The binder, an antibody Fv, covered a surface of helices and loops on the bacterial small ribosomal subunit protein bS18, where lysines and arginines lay alongside polar and acidic residues and a hydrophobic loop. All structures and outcomes were computed, and none was measured in a laboratory.

Target sequence: MRNAGGAKHCRFTQNPELVKEIDYKNTNFLRKFITERGKILPSRISGNSAKYQRLVSREIRKARTMALLPYCATEY

Starting binder: VH: QVQLVQSGAEVKKPGASVKVSCKASGYTFTYFNVHWVRQAPGQGLEWMGYINPGIGETKYNEKFRGKATMTSDTSASTAYMELSSLRSDDTAVYYCARDANIRSPLAYWGQGTTVTVSS VL: DIVMTQSPSTLSASVGDRVTITCKASQDIYTDLAWYQQKPGKAPKLLISDGNILQSGVPSRFSGSGSGTEFTLTISSLQPDDFATYFCQQDASNPWTFGQGTKLEIK

Binder residues carry HC (heavy chain) or LC (light chain), unprefixed residues belong to the target, and numbering is sequential along each chain. Each candidate was compared with its parent sequence, the best design so far, and its mutations were carried forward only where stated.

Candidate 1 carried HC Y31→F/R103→Y. HC Y31 had lain against the hydrophobic A67–P70 loop, its backbone hydrogen-bonded to R31, and HC R103 had touched K32 and L41. The pair probably left predicted binding about as tight as before. The pose shifted, with HC F31 keeping most of the loop and HC Y103 keeping L41. Neither the tyrosine hydroxyl nor the arginine charge appeared essential.

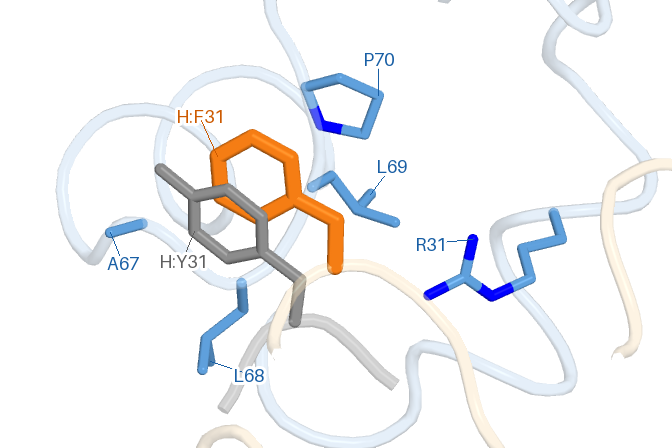
HC Y31→F beside R31 and A67–P70, with the old side chain gray, the new one orange and target residues blue. Each close-up shows one of several predicted models, with close polar atoms joined by dashes; the discussion ignores those that don't recur across predictions.

Candidate 2 carried HC F32→E/G54→F/N101→I. HC F32 had contacted R31 and Y76, HC G54 had grazed L68, and HC N101 had touched Y76. The predicted effect on binding was strongly detrimental. No reliable pose emerged, so contacts could not explain the loss.

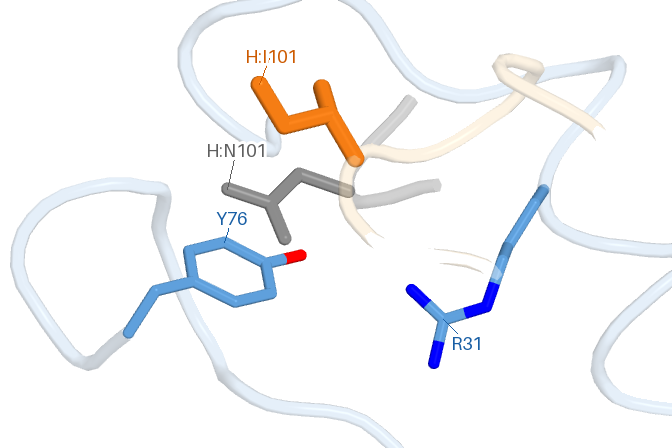
HC N101→I overlaid on the parent pose, near R31 and Y76.

Candidate 3 combined HC I102→V/R103→Q with LC D32→K. HC I102 had rested on T35 and E36, and HC R103 on K32 and L41, while LC D32 had formed salt bridges with R11 and K32. The prediction amounted to a large setback. The binder could not be placed with confidence, but a lysine facing these basic residues would plausibly be repelled.

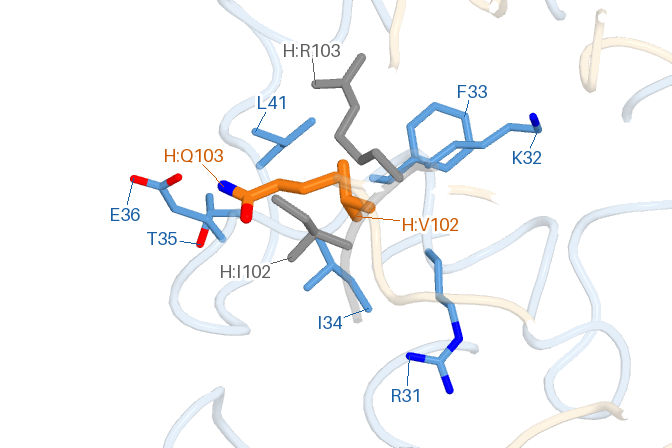
HC I102→V/R103→Q overlaid on the parent pose, near R31–E36 and L41.

Candidate 4 carried HC N33→T/N52→S/N101→E. HC N33 had brushed T27 and N28, HC N52 had hydrogen-bonded to the K25 backbone, and HC N101 had touched Y76. Against the parent sequence, the advantage in predicted binding went to the candidate, which became the new parent. HC T33 only grazed N28 and HC S52 made no steady contact, but the HC E101 backbone bonded to R31 and Y76. Hydrogen bonds also appeared from HC D99 and HC S104 to N28 and from HC K59 to N26, suggesting better-seated loops.

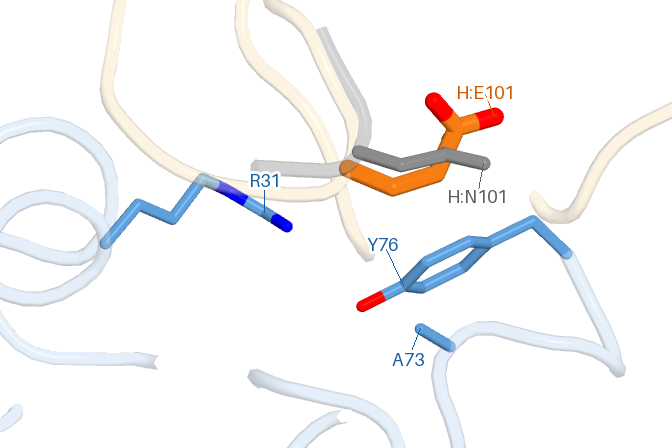
HC N101→E with R31, A73 and Y76.

Candidate 5 combined HC Y31→R/R103→N with LC D91→Y. HC Y31 had covered the hydrophobic loop, HC R103 had contacted R31, K32, I34 and L41, and LC D91 had formed a salt bridge with K32. With these mutations, predicted affinity fell sharply. There was no dependable pose, although placing charge against the loop and removing an acidic partner of K32 were both plausible costs.

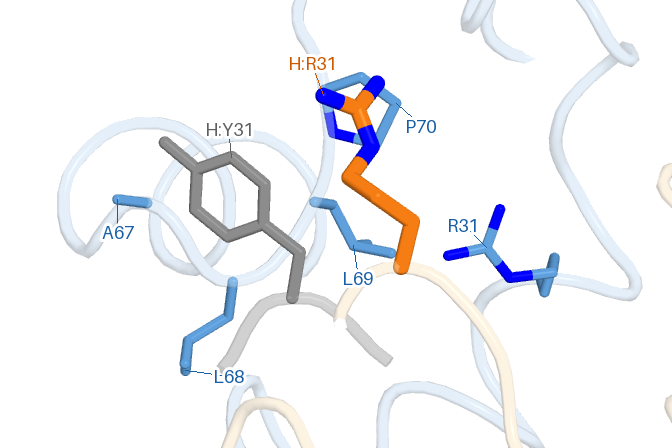
HC Y31→R with R31 and A67–P70.

Candidate 6 carried HC Y31→F/F32→Y/D99→N. HC Y31 had covered the hydrophobic loop, HC F32 had touched R31 and Y76, and HC D99 had hydrogen-bonded to N28 and paired with the charge of R31. The mutations likely made a looser binder, as modelled. HC F31 kept its contacts, HC Y32 lost Y76, and HC N99 only skimmed N28 and R31. An amide cannot form a salt bridge, which may explain part of the loss.

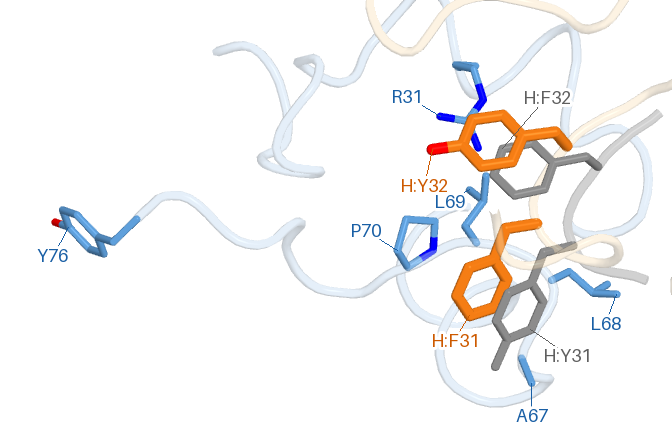
HC Y31→F/F32→Y with R31, A67–P70 and Y76.

Candidate 7 carried HC I55→Y/E101→D. HC I55 had lain against K25 and L68, and HC E101 had engaged R31 and Y76. The pair probably left predicted binding less tight. HC Y55 kept the same partners, but HC D101 lost its backbone hydrogen bonds, and the salt bridge from HC E57 to K25 disappeared. Since aspartate preserved the charge, side-chain length may have mattered at HC 101.

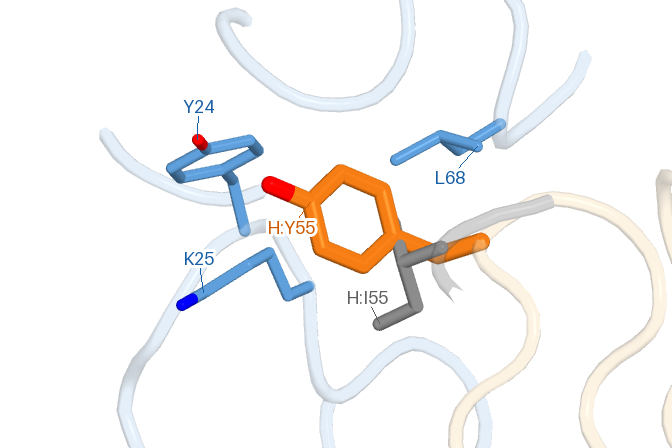
HC I55→Y with Y24, K25 and L68.

Candidate 8 combined HC D99→E/R103→A with LC D32→L. HC D99 had held N28 and R31, HC R103 had contacted R31, K32, I34 and L41, and LC D32 had bridged R11 and K32. The computed effect on binding was severely detrimental. No trustworthy pose was obtained, but as in candidate 3, removing the LC D32 carboxylate was a possible cause.

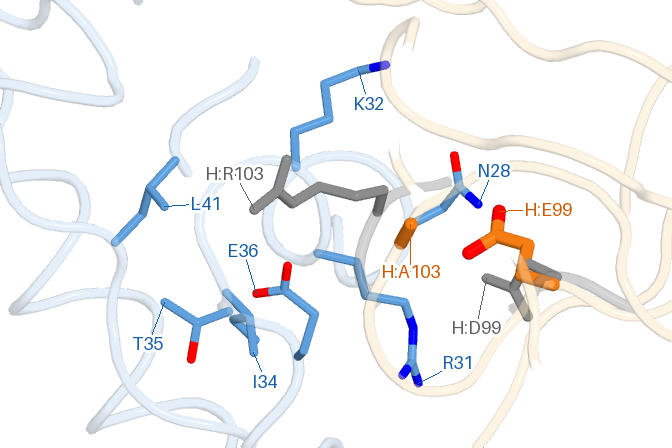
HC D99→E/R103→A overlaid on the parent pose, near N28, R31, K32, I34 and L41.

Candidate 9 combined HC E101→I with LC Y30→T/W96→Y. HC E101 had engaged R31 and Y76, while LC Y30 had rested on R11 and LC W96 on N28. In sum, the prediction was a setback. HC I101 touched E36 and Y76 but lost the hydrogen bond to Y76, LC T30 kept R11, and LC Y96 scarcely reached N28. A branched, nonpolar residue may have suited HC 101 poorly, though its effect was not isolated.

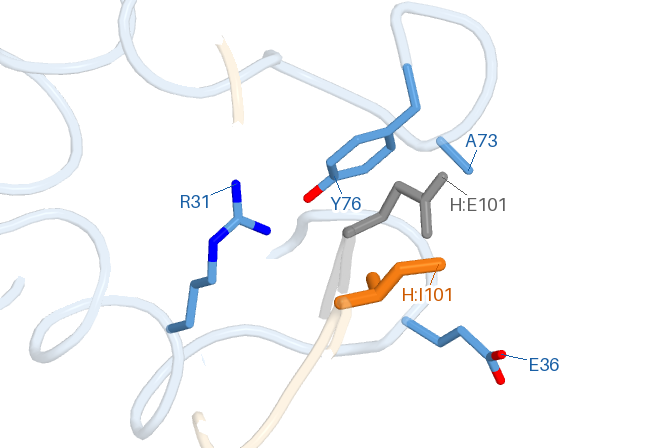
HC E101→I with R31, E36, A73 and Y76.

Candidate 10 combined HC T30→R/T33→N with LC W96→Y. HC T30 had grazed L68, HC T33 had grazed N28, and LC W96 had rested on N28. In predicted binding, the parent sequence held the advantage. HC R30 and HC N33 made only marginal contact, and LC Y96 gained a hydrogen bond to N28 as HC D99 lost its own. That exchange of partners may have been unfavorable.

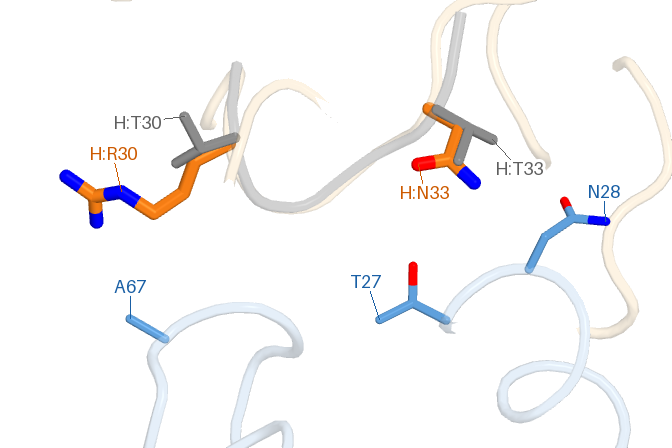
HC T30→R/T33→N with T27, N28 and A67.

Candidate 11 combined HC Y31→E with LC D28→T/Y30→T. HC Y31 had covered the hydrophobic loop, LC D28 had brushed Q14, and LC Y30 had touched R11. So modified, the binder fell steeply in predicted affinity. LC T28 gained hydrogen bonds to Q14 and N15 and LC T30 kept R11, but HC E31 retained only its backbone bond to R31. A carboxylate was presumably a poor substitute for a ring against leucine and proline.

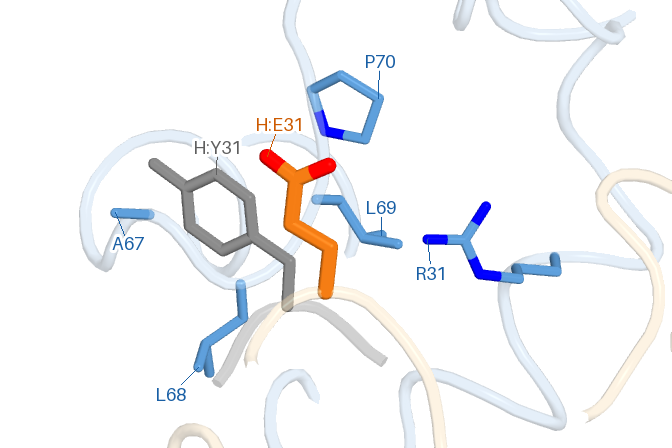
HC Y31→E with R31 and A67–P70.

Candidate 12 combined HC E101→Q/I102→Y with LC W96→Y. HC E101 had engaged R31 and Y76, HC I102 had rested on T35 and E36, and LC W96 on N28. The mutations likely made a tighter binder, as modelled, and all were carried forward. HC Q101 lay against A73 and hydrogen-bonded to T74 and E75, while HC R98 gained a salt bridge with E75. HC Y102 kept the same partners, and LC Y96 only grazed N28. Replacing an acid with an amide of equal length may have let the acidic E75 approach.

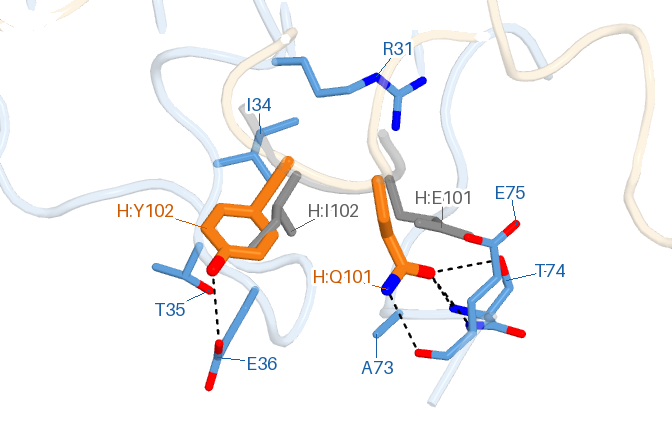
HC E101→Q/I102→Y with R31, I34–E36 and A73–E75.

Candidate 13 carried HC S52→A/E57→Y. HC S52 had skimmed K25 and T27, and HC E57 had formed a salt bridge with K25. The pair probably tightened predicted binding, and both mutations entered the parent sequence. HC A52 remained marginal, whereas HC Y57 lay against K25 and N26. A ring along the lysine's hydrocarbon stem may have been worth more than an ion pair competing with water.

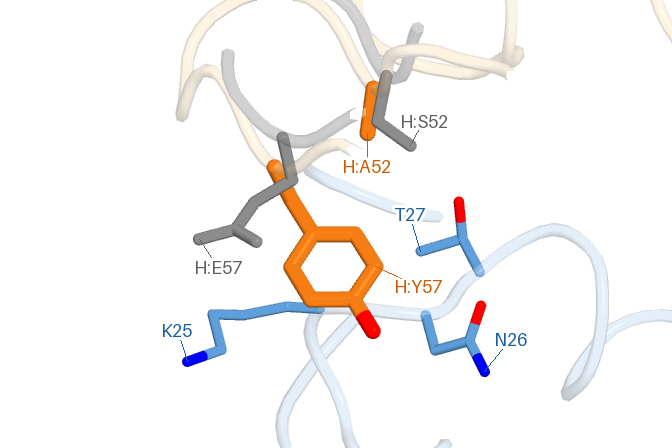
HC S52→A/E57→Y with K25, N26 and T27.

Candidate 14 carried HC T33→N/Y57→E/Q101→N. HC T33 had rested on N28 and HC Y57 on K25 and N26, while HC Q101 had engaged R31 and A73–E75. The predicted effect on binding was highly detrimental. HC N33 and HC E57 made little contact, HC N101 touched E36 instead, and HC R98 lost E75. As with aspartate earlier, the shorter side chain at HC 101 may have lacked reach.

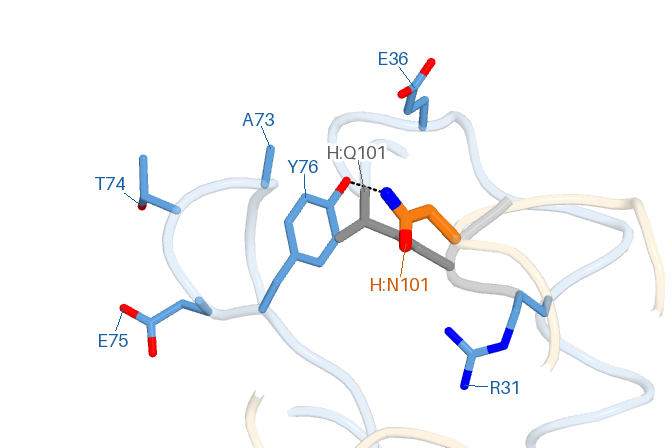
HC Q101→N with R31, E36 and A73–Y76.

Candidate 15 combined HC R103→L/S104→N with LC A92→L. HC R103 had hydrogen-bonded to the K32 backbone and HC S104 to N28, while LC A92 had brushed L18 and K32. Overall, the predicted change was about neutral. HC L103 made little contact, but HC N104 bonded to N28 and touched K32, and LC L92 reached L18. Gains and losses may have cancelled.

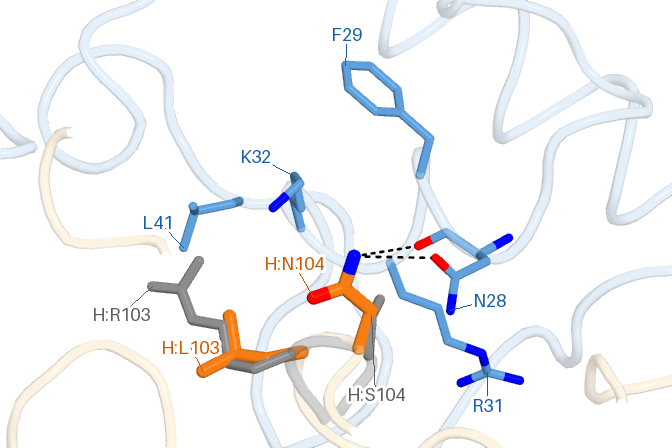
HC R103→L/S104→N with N28, F29, R31, K32 and L41.

Candidate 16 carried HC T33→Y/Y102→R. HC T33 had touched N28, and HC Y102 had covered T35 and E36. Predicted binding favored the parent sequence by a wide margin. HC Y33 bonded to the K25 and T27 backbones and HC R102 to that of I34, but HC Q101 lost its bonds to T74 and HC R98 its salt bridge with E75. HC R103 also approached the like-charged R11. The new contacts may have come at the cost of displacing the third HC loop.

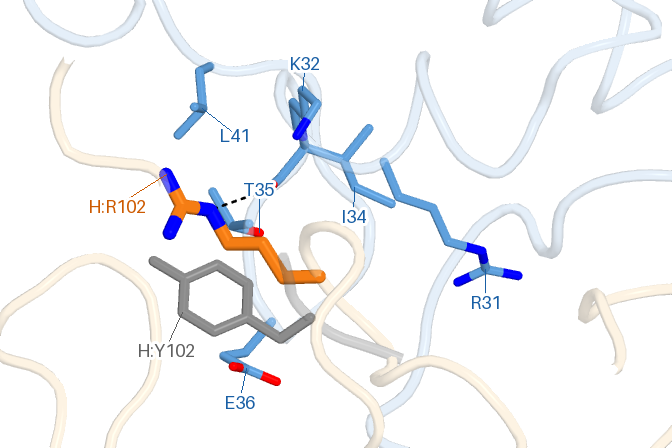
HC Y102→R with R31, K32, I34–E36 and L41.

Candidate 17 combined HC F32→L with LC Y30→K. HC F32 had lain against R31, and LC Y30 against R11. With this pair, predicted affinity fell. HC L32 kept R31, and LC K30 kept R11 while bonding to H9 and Q14. However, HC Q101 lost backbone hydrogen bonds involving R31 and T74, and HC R103 neared R11. Flat rings may have suited these target arginines better.

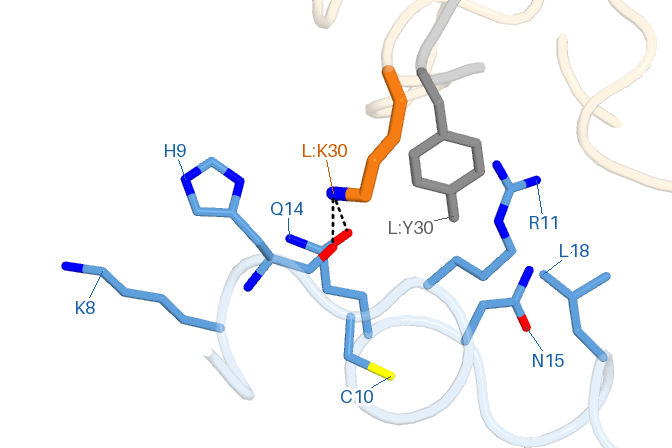
LC Y30→K with H9, R11, Q14, N15 and L18.

Candidate 13 was the best design overall and was predicted to bind far better than the start. It carried HC N33→T/N52→A/E57→Y/N101→Q/I102→Y and LC W96→Y.

Final binder: VH: QVQLVQSGAEVKKPGASVKVSCKASGYTFTYFTVHWVRQAPGQGLEWMGYIAPGIGYTKYNEKFRGKATMTSDTSASTAYMELSSLRSDDTAVYYCARDAQYRSPLAYWGQGTTVTVSS VL: DIVMTQSPSTLSASVGDRVTITCKASQDIYTDLAWYQQKPGKAPKLLISDGNILQSGVPSRFSGSGSGTEFTLTISSLQPDDFATYFCQQDASNPYTFGQGTKLEIK

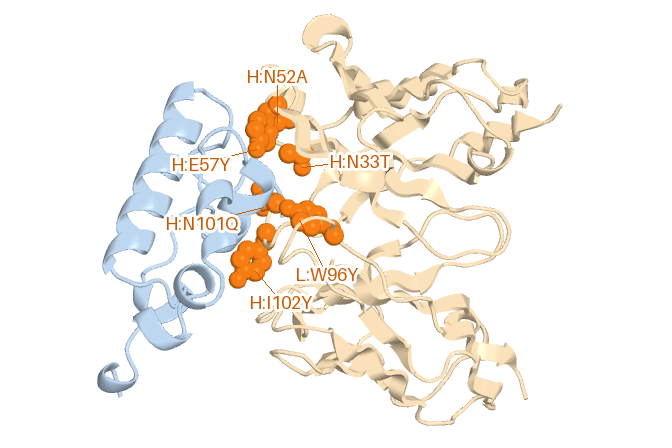
The whole final complex, with the target pale blue, the binder pale orange and side chains that differ from the start as orange spheres.

Because mutations always came in groups, preferences at single positions remained inferences. The predictions favored acidic partners for the target's basic residues: LC D32 and LC D91 around R11 and K32, and HC D99 at R31. They also favored an aromatic ring at HC 31 over A67–P70 and a long polar side chain at HC 101, with glutamine reaching A73–E75 and HC R98 pairing with E75. Threonine at HC 33 beside N28 and rings at HC 32, HC 57, HC 102 and LC 30 accompanied the best result, whereas HC 103 tolerated tyrosine or leucine. The predictions disfavored designs that removed those aspartates, placed charge against the hydrophobic loop, shortened HC 101, or combined a bulky HC 33 with arginine at HC 102, even where new hydrogen bonds formed.